Scientist: The target is a plasmid stabilization protein from Verrucomicrobiota. The site is a mostly helical surface, and the binder is an antibody Fv.

Target sequence: MKIEWSTQARRDLKAIHDFIGRDSEHYAKLQVERLISRVESAARMPSRGHRVHELMECDLREVHEGGYRIIYHHDAERFQVVTIIHMKQRFTRRRLR

Starting Fv: VH: EVQLVQSGAEVKKPGSSVKVSCKASGGTSFLLVNSWVRQAPGQGLEWMGVIILIFGSTNYAQKFQGRVTITADESTSTAYMELSSLRSEDTAVYYCARYSLSPDPDISGIYWGQGTLVTVSS VL: NFMLTQPHSVSESPGKTVTISCTRSSGSIGSDYLQWYQQRPGSAPTTVIYDGSKRLSGVPDRFSGSIDSSSNSASLTISGLKTEDEADYYCQSASLSRALFVFGGGTKLTVL

In silico complex, binder last:
């Protein structure tokens, strides 16, 4: 299954890295590596992610890593990371655009 | 091991441009940080710039700002460096270096291309 | 920005241990990723150490990297020195947040 990162997900990953990296590039990289690893494991079994409760009518799922929600869409051929948000952050349709 | 294959040597006239390619060969797609470094004859390694594909970020060393453009094509796993307004002091070997953000210890780390000699002469 | 200062050259006998230093002029050495590269004459650089202390796959365990925050420096240590270790060694600092990489001036290691 081909893993794709949306423009929004790349921005989110950068924001996470840069926030942590103000104090430590090392810990920032470790968090990014953990998020990437979680995406790779989720892509192996994409139907096992929980449905996104804020938008139950959308075909979106999520997995968690390090206080973050990784929100993705998948079909038979691809796994697309849509956005990455903190667990205390509310997911809105604005992040889909 | 992951290999990076760069385009072949080039001879250029002053004032022209050169575009060097760097393709990952025989490996899986990486979440990629692509750095470009040059080495003039008898000199040390000189950083030129970086593209951070996963972040959509690009930055250049101040010395090259306005003359260098670094791009990448994810579909072909290829990074490019273009240097314009060439001078004789731009004669150097140009290297790409690729940092994998993969957590896999077998492919983690930094891998170097073989280098591309660019000679600027009239 | 900052500089990474390395000794211009070091030498040591086969079987002995050598340490190559890399001192950062401002800001903490430990705040950025720190790498060590080896370059033999006429060849491309190869990675020995990345992220401060991790060896690239295939690098012998007699190569080790360390960070010393009190001296604001990094060290590459090569034990059991062999003649094939004779090369130029570069340290490099990387900040992904600033998209900024800095190279040391390089150290020529001679094995006598």
């Amino acid at each position: 299954m081909k893993i794709e990162w949306s423009t929004q997900a790349r921005r989110d990953l950068k924001a996470i890295h840069d926030f942590i990296g103000r104090d430590s590039e090392h810990y920032a990289k470790l968090q990014v590596e953990r998020l990437i690893s979680r995406v790779e494991s989720a892509a192996r079994m994409p139907s096992r992610g929980h449905r996104v409760h804020e938008l139950m009518e959308c075909d979106l799922r999520e997995v968690h890593e390090g206080g973050y929600r990784i929100i993705y869409h998948h079909d038979a051929e691809r796994f697309q990371v849509v956005t990455i948000i903190h667990m205390k952050q509310r997911f809105t349709r604005r992040r889909l655009r | 091991e992951v290999q990076l294959v760069q385009s072949g040597a080039e001879v250029k006239k002053p004032g022209s441009s050169v575009k060097v390619s760097c393709k990952a060969s025989g490996g899986t797609s990486f979440l990629l940080v692509n750095s470009w470094v040059r080495q003039a004859p008898g000199q040390g390694l000189e950083w030129m710039g970086v593209i951070i594909l996963i972040f959509g970020s690009t930055n250049y060393a101040q010395k090259f700002q306005g003359r260098v453009t670094i791009t990448a094509d994810e579909s072909t796993s290829t990074a490019y460096m273009e240097l314009s307004s060439l001078r004789s002091e731009d004669t150097a070997v140009y290297y790409c270096a690729r940092y994998s953000l993969s957590p896999d210890p077998d492919i983690s780390g930094i891998y170097w291309g073989q280098g591309t000699l660019v000679t600027v002469s009239s | 920005n900052f500089m990474l200062t390395q000794p211009h050259s070091v030498s040591e006998s086969p079987g002995k241990t050598v340490t190559i230093s890399c001192t950062r002029s401002s800001g903490s050495i430990g705040s950025d990723y720190l790498q060590w590269y080896q370059q033999r004459p006429g060849s491309a650089p190869t990675t020995v150490i990345y992220d401060g202390s991790k060896r690239l796959s295939g690098v012998p365990d007699r190569f080790s990297g360390s960070i010393d925050s009190s001296s604001n420096s990094a060290s590459l240590t090569i034990s059991g020195l062999k003649t094939e270790d004779e090369a130029d060694y570069y340290c490099q600092s990387a900040s992904l947040s600033r998209a900024l990489f800095v190279f040391g001036g390089g150290t020529k290691l001679t094995v006598l």

Colleague: All the structures and binding effects we discuss are predicted by a model, not measured in experiments. Numbering runs sequentially along each chain, with no antibody scheme.

Scientist: Each round is compared with the parent, the best design so far. What does light-chain Y33L do?

Colleague: Predicted affinity increases greatly, and this becomes the parent. In CDR-L1, tyrosine lies against target Glu25, His26 and Lys29, hydrogen-bonding to the backbones of Glu25 and Lys29. Leucine gives up those bonds but keeps the packing, while light-chain Ser95 settles against Glu25. A nonaromatic side chain may fit here better than the ring.

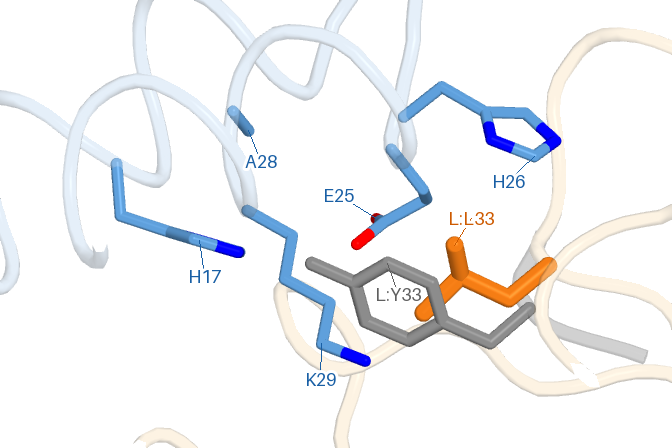
Light-chain Y33L, with the old side chain gray, the new one orange, and target residues including Glu25, His26 and Lys29 blue. These views use one predicted model apiece and draw its polar contacts as dashes; only those that persist from model to model count as bonds in the text.

Scientist: And light-chain R98K?

Colleague: It is predicted to be tolerated, without gain, so the parent stays. Either positive side chain in this CDR-L3 position only grazes target Glu25.

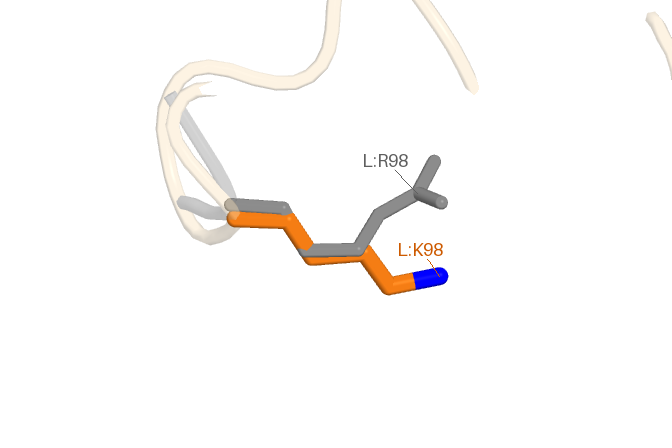
The light-chain R98K mutation.

Scientist: What about light-chain S31K?

Colleague: Predicted affinity hardly moves, and the parent stands. This CDR-L1 residue keeps its backbone-to-backbone hydrogen bond with target Glu25. Lysine also bonds to the target's Gly21 backbone and rests against Arg22, to no evident benefit.

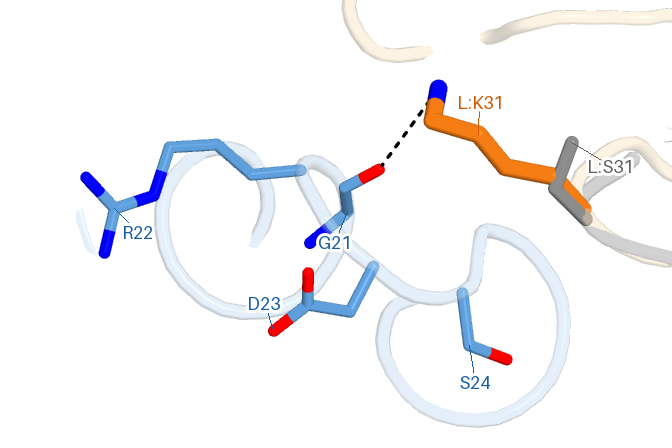
Light-chain S31K beside target Gly21, Arg22, Asp23 and Ser24.

Scientist: Suppose we combine heavy-chain L31I, N34V and D104G?

Colleague: The combination is predicted to be neutral and is not kept. In CDR-H1, isoleucine loses leucine's contact with target Ile36. The other two positions have no lasting contact before or after. New hydrogen bonds elsewhere, to target Arg10 and Glu40, may offset the lost packing.

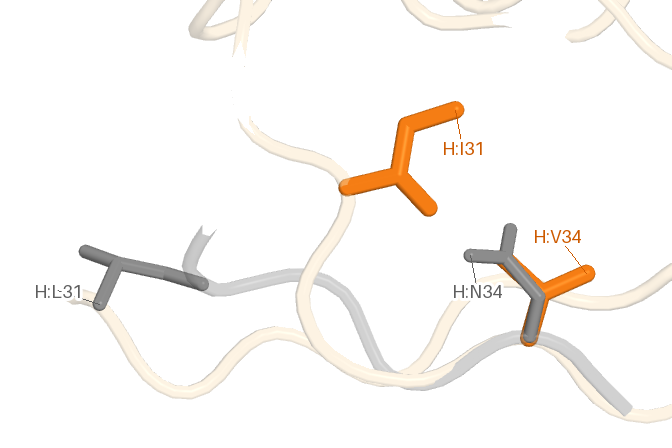
Heavy-chain L31I and N34V, with the old binder overlaid on the new pose.

Scientist: How about heavy-chain S29F and Y99E with light-chain S31K?

Colleague: Together they are predicted to strengthen binding, and all three carry forward. In CDR-H3, the parent's Tyr99 has no stable contact, whereas glutamate forms a salt bridge with target Lys29. Heavy-chain position 29 stays off the target, and light-chain Lys31 keeps the backbone bond to target Glu25. Elsewhere, CDR-H3 gains contacts with target Glu33 and Glu40, while heavy-chain Glu74 loses its salt bridge to target Arg10. The new charge pair is a plausible cause, but no variant isolates it.

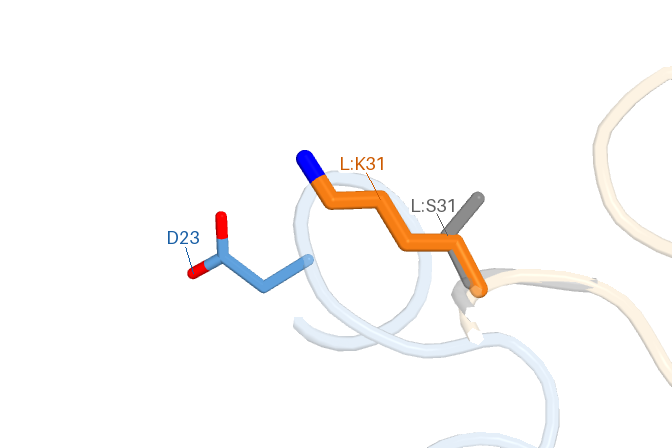
Light-chain S31K near target Asp23.

Scientist: What happens with heavy-chain T58I?

Colleague: Predicted binding is much the same, so the parent remains. Neither residue at this CDR-H2 position steadily engages the target.

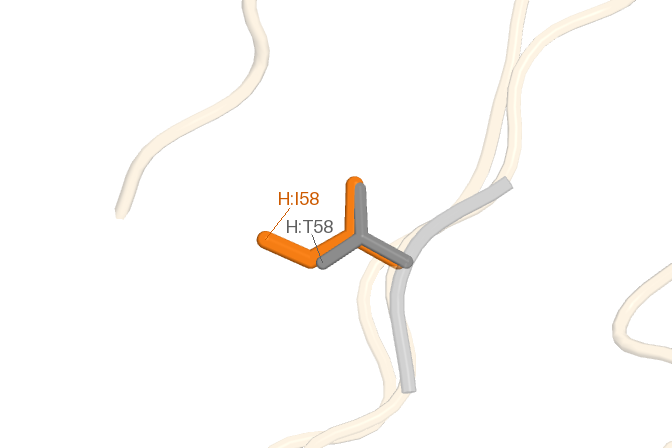
The heavy-chain T58I mutation.

Scientist: And heavy-chain G56D with light-chain G52N and A94Q?

Colleague: They are predicted to be tolerated, but are not adopted. The new side chains merely brush target Arg10, His26 and Glu25, respectively, where the old residues make little or no contact. CDR-H2 gains backbone hydrogen bonds to target Arg10 without apparent advantage.

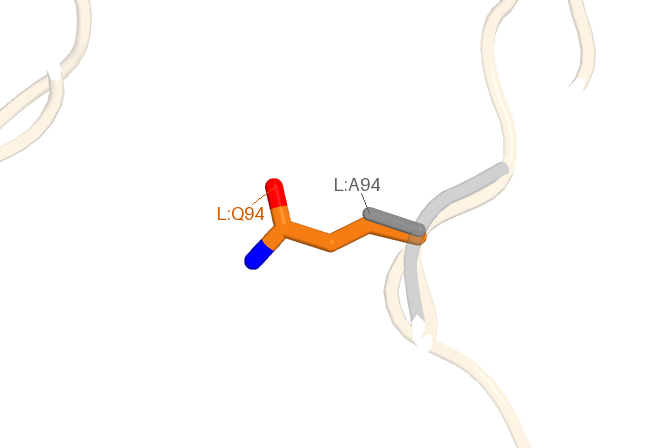
The light-chain A94Q mutation.

Scientist: What does light-chain L33R do?

Colleague: Predicted affinity holds level, and leucine stays. Arginine lies against the same target residues, Glu25, His26 and Lys29, despite bringing positive charge near Lys29. Its flexible hydrocarbon stem may stand in for leucine, suggesting that shape matters more than charge here.

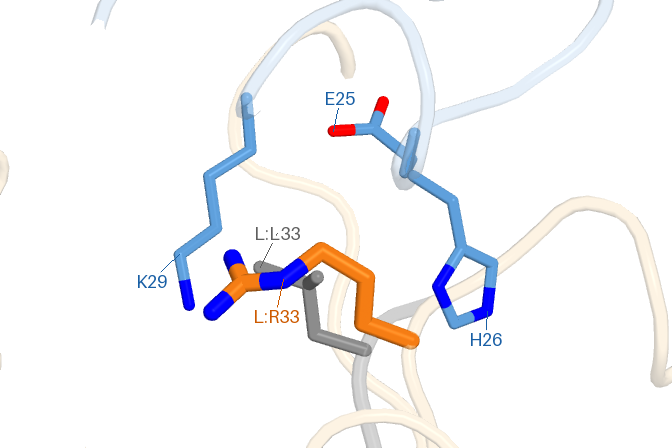
Light-chain L33R with target Glu25, His26 and Lys29.

Scientist: And next door, light-chain L34I?

Colleague: The model sees no real difference, so the parent is unchanged. Although it sits in CDR-L1, neither side chain makes a persistent target contact.

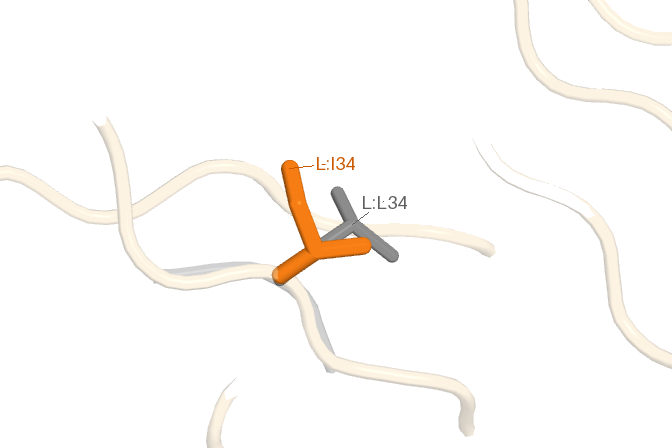
The light-chain L34I mutation.

Scientist: How does light-chain R98N fare?

Colleague: It is predicted to be neutral and is left out. Asparagine, like arginine, only skims target Glu25, so the positive charge seems dispensable.

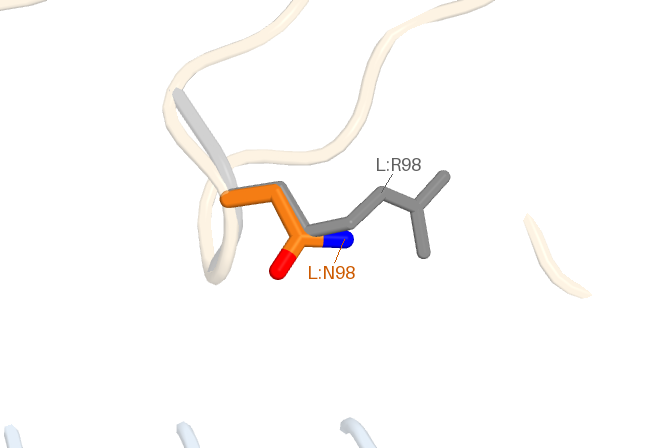
The light-chain R98N mutation.

Scientist: What about heavy-chain I54Q and L101Y with light-chain S97K?

Colleague: Predicted affinity decreases sharply, and the parent stays. In CDR-H2, Ile54 nestles against target Trp5, Arg10 and Leu13; glutamine leaves them for Ile36. In CDR-H3, tyrosine meets target Glu33 where leucine meets Lys29. In CDR-L3, lysine loses serine's side-chain hydrogen bonds. CDR-H1 also loses packing against target Trp5 and Ile36. Disrupted hydrophobic contact is a likely explanation, though this round cannot separate the mutations.

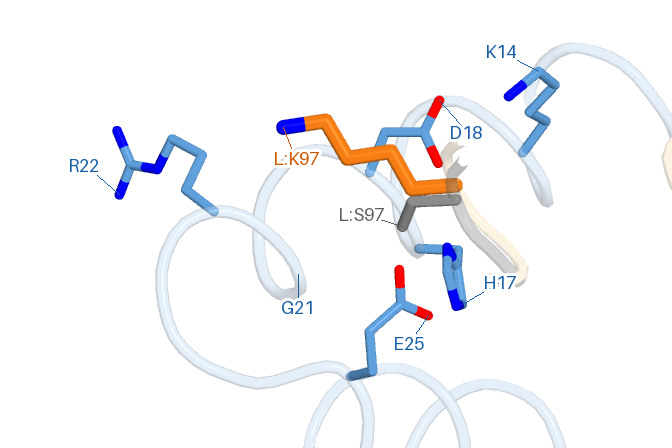
Light-chain S97K among target residues including Lys14, His17, Asp18 and Glu25.

Scientist: And light-chain S97K alone?

Colleague: It is predicted to be tolerated, without displacing the parent. Serine's side-chain hydrogen bonds to target His17, Asp18 and Glu25 give way to packing against Asp18 and Gly21, while the backbone bond to Glu25 survives. That points to the heavy-chain mutations, alone or in combination with this one, for the previous loss.

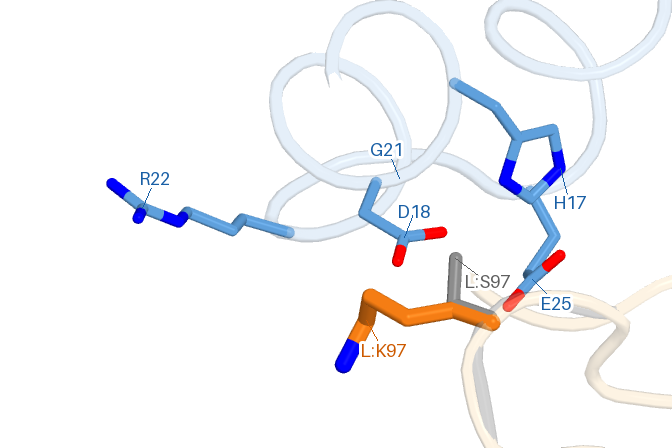
Light-chain S97K with target His17, Asp18, Gly21, Arg22 and Glu25.

Scientist: Suppose we take heavy-chain I54W with light-chain L33Y and L96R?

Colleague: That variant is far less likely to bind, by the model, and is dropped. It cannot be placed reliably on the target, so its contacts are unknown. In the parent, heavy-chain Ile54 covers the target's Trp5 patch, and both light-chain leucines touch target Lys29. Tyrosine reverses the first round's favorable mutation; tryptophan's bulk and arginine's charge might add to the cost.

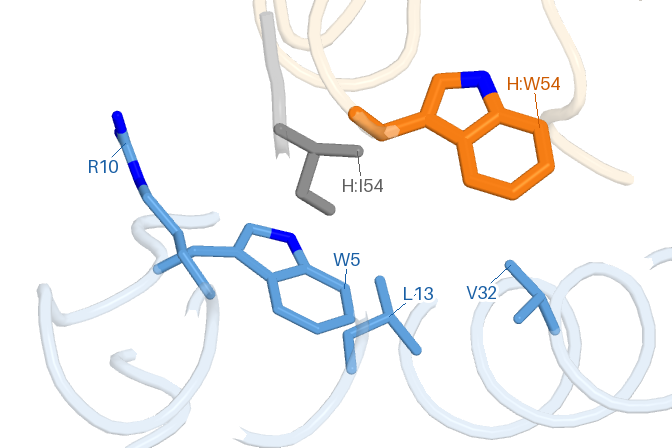
Heavy-chain I54W with target Trp5, Arg10, Leu13 and Val32.

Scientist: What comes of heavy-chain F30L, N34I and S102G?

Colleague: The set is predicted to be advantageous and becomes the parent. In CDR-H1, leucine keeps phenylalanine's contacts with target Trp5 and Arg10, while position 34 stays out of contact. In CDR-H3, glycine gives up serine's hydrogen bond to target Glu40, and neighboring heavy-chain Pro103 shifts from target Glu33 to Glu40. Glycine may let the loop settle differently, but the contacts don't clearly explain the gain.

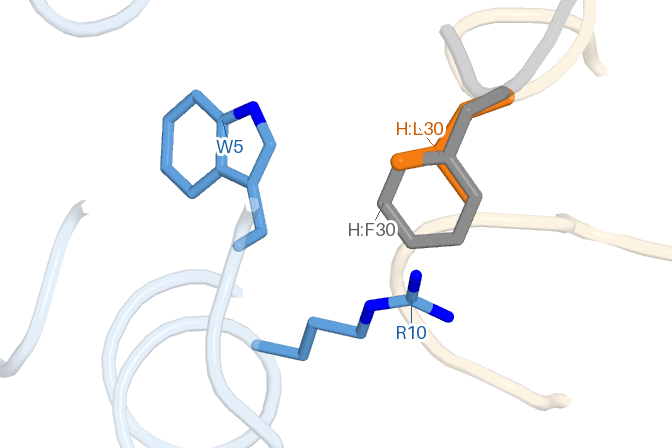
Heavy-chain F30L beside target Trp5 and Arg10.

Scientist: And heavy-chain F55W and S57R with light-chain D51S?

Colleague: Predicted affinity is about the same, so none is kept. Tryptophan retains phenylalanine's packing against target Leu13, Lys14 and His17 and adds a hydrogen bond to the Arg10 backbone. Arginine brings like charge near target Lys14, and serine removes CDR-L2's salt bridge to target Lys29. Gains and losses may cancel.

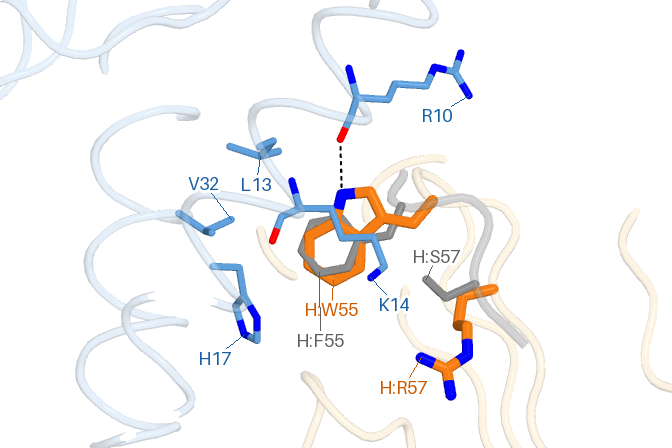
Heavy-chain F55W and S57R with target Arg10, Leu13, Lys14, His17 and Val32.

Scientist: How about heavy-chain L101V with light-chain G52L and R98L?

Colleague: They leave predicted binding essentially unchanged, and the parent stands. Valine touches target Val32 just as leucine does, so a smaller hydrophobic group seems sufficient. Both light-chain positions have at most glancing contact before and after.

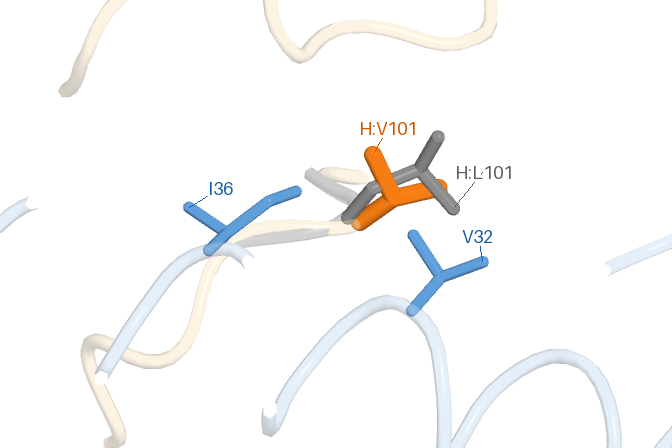
Heavy-chain L101V near target Val32 and Ile36.

Scientist: What about heavy-chain I54E and E99Q with light-chain L33H?

Colleague: They are predicted to weaken binding severely and are not carried forward. No trustworthy arrangement of the complex emerges, so we can only reason from the parent. Glutamate would put charge beside target Trp5 and Leu13, glutamine cannot form the salt bridge to target Lys29, and histidine returns a ring to light-chain position 33. Any of these could contribute.

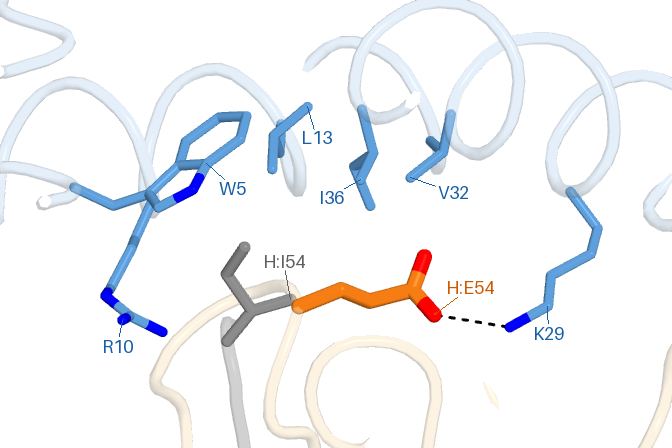
Heavy-chain I54E with target residues including Trp5, Arg10 and Leu13.

Scientist: Which design ranks best overall?

Colleague: The one carrying heavy-chain S29F, F30L, N34I, Y99E and S102G with light-chain S31K and Y33L. Its predicted binding is far better than the start's, and its interface is modelled with confidence.

Final Fv: VH: EVQLVQSGAEVKKPGSSVKVSCKASGGTFLLLVISWVRQAPGQGLEWMGVIILIFGSTNYAQKFQGRVTITADESTSTAYMELSSLRSEDTAVYYCARESLGPDPDISGIYWGQGTLVTVSS VL: NFMLTQPHSVSESPGKTVTISCTRSSGSIGKDLLQWYQQRPGSAPTTVIYDGSKRLSGVPDRFSGSIDSSSNSASLTISGLKTEDEADYYCQSASLSRALFVFGGGTKLTVL

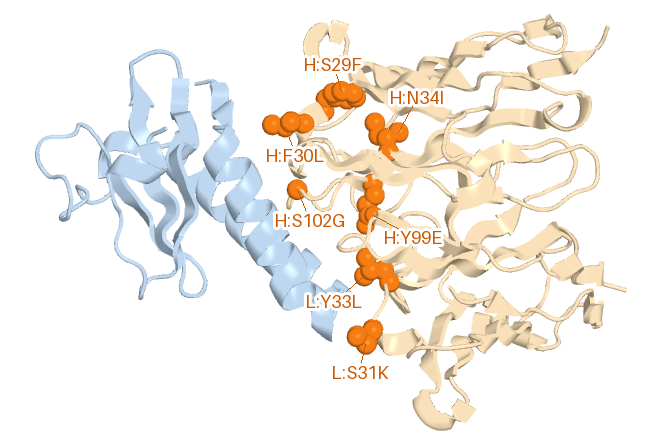
The final complex, with the target pale blue, the binder pale orange, and side chains that differ from the start as orange spheres.

Scientist: So what does this target want from a binder?

Colleague: On the heavy chain, the predictions favor hydrophobic cover: Leu30 and Ile54 against target Trp5 and Arg10, an aromatic residue at 55 across target Leu13, Lys14 and His17, and leucine or valine at 101 against target Val32. Heavy-chain Glu99 and light-chain Asp51 pair with target Lys29, though neither charge is tested alone.

On the light chain, the clearest preference is leucine over tyrosine at 33, with arginine tolerated. Light-chain Ser95 and the backbones at 31, 96 and 97 hold target Glu25 through hydrogen bonds, while the side chains at 97 and 98 can vary.

The predictions argue against rings at light-chain 33 and against polar, charged or very bulky replacements for heavy-chain Ile54, although the evidence on Ile54 comes entirely from combined mutations.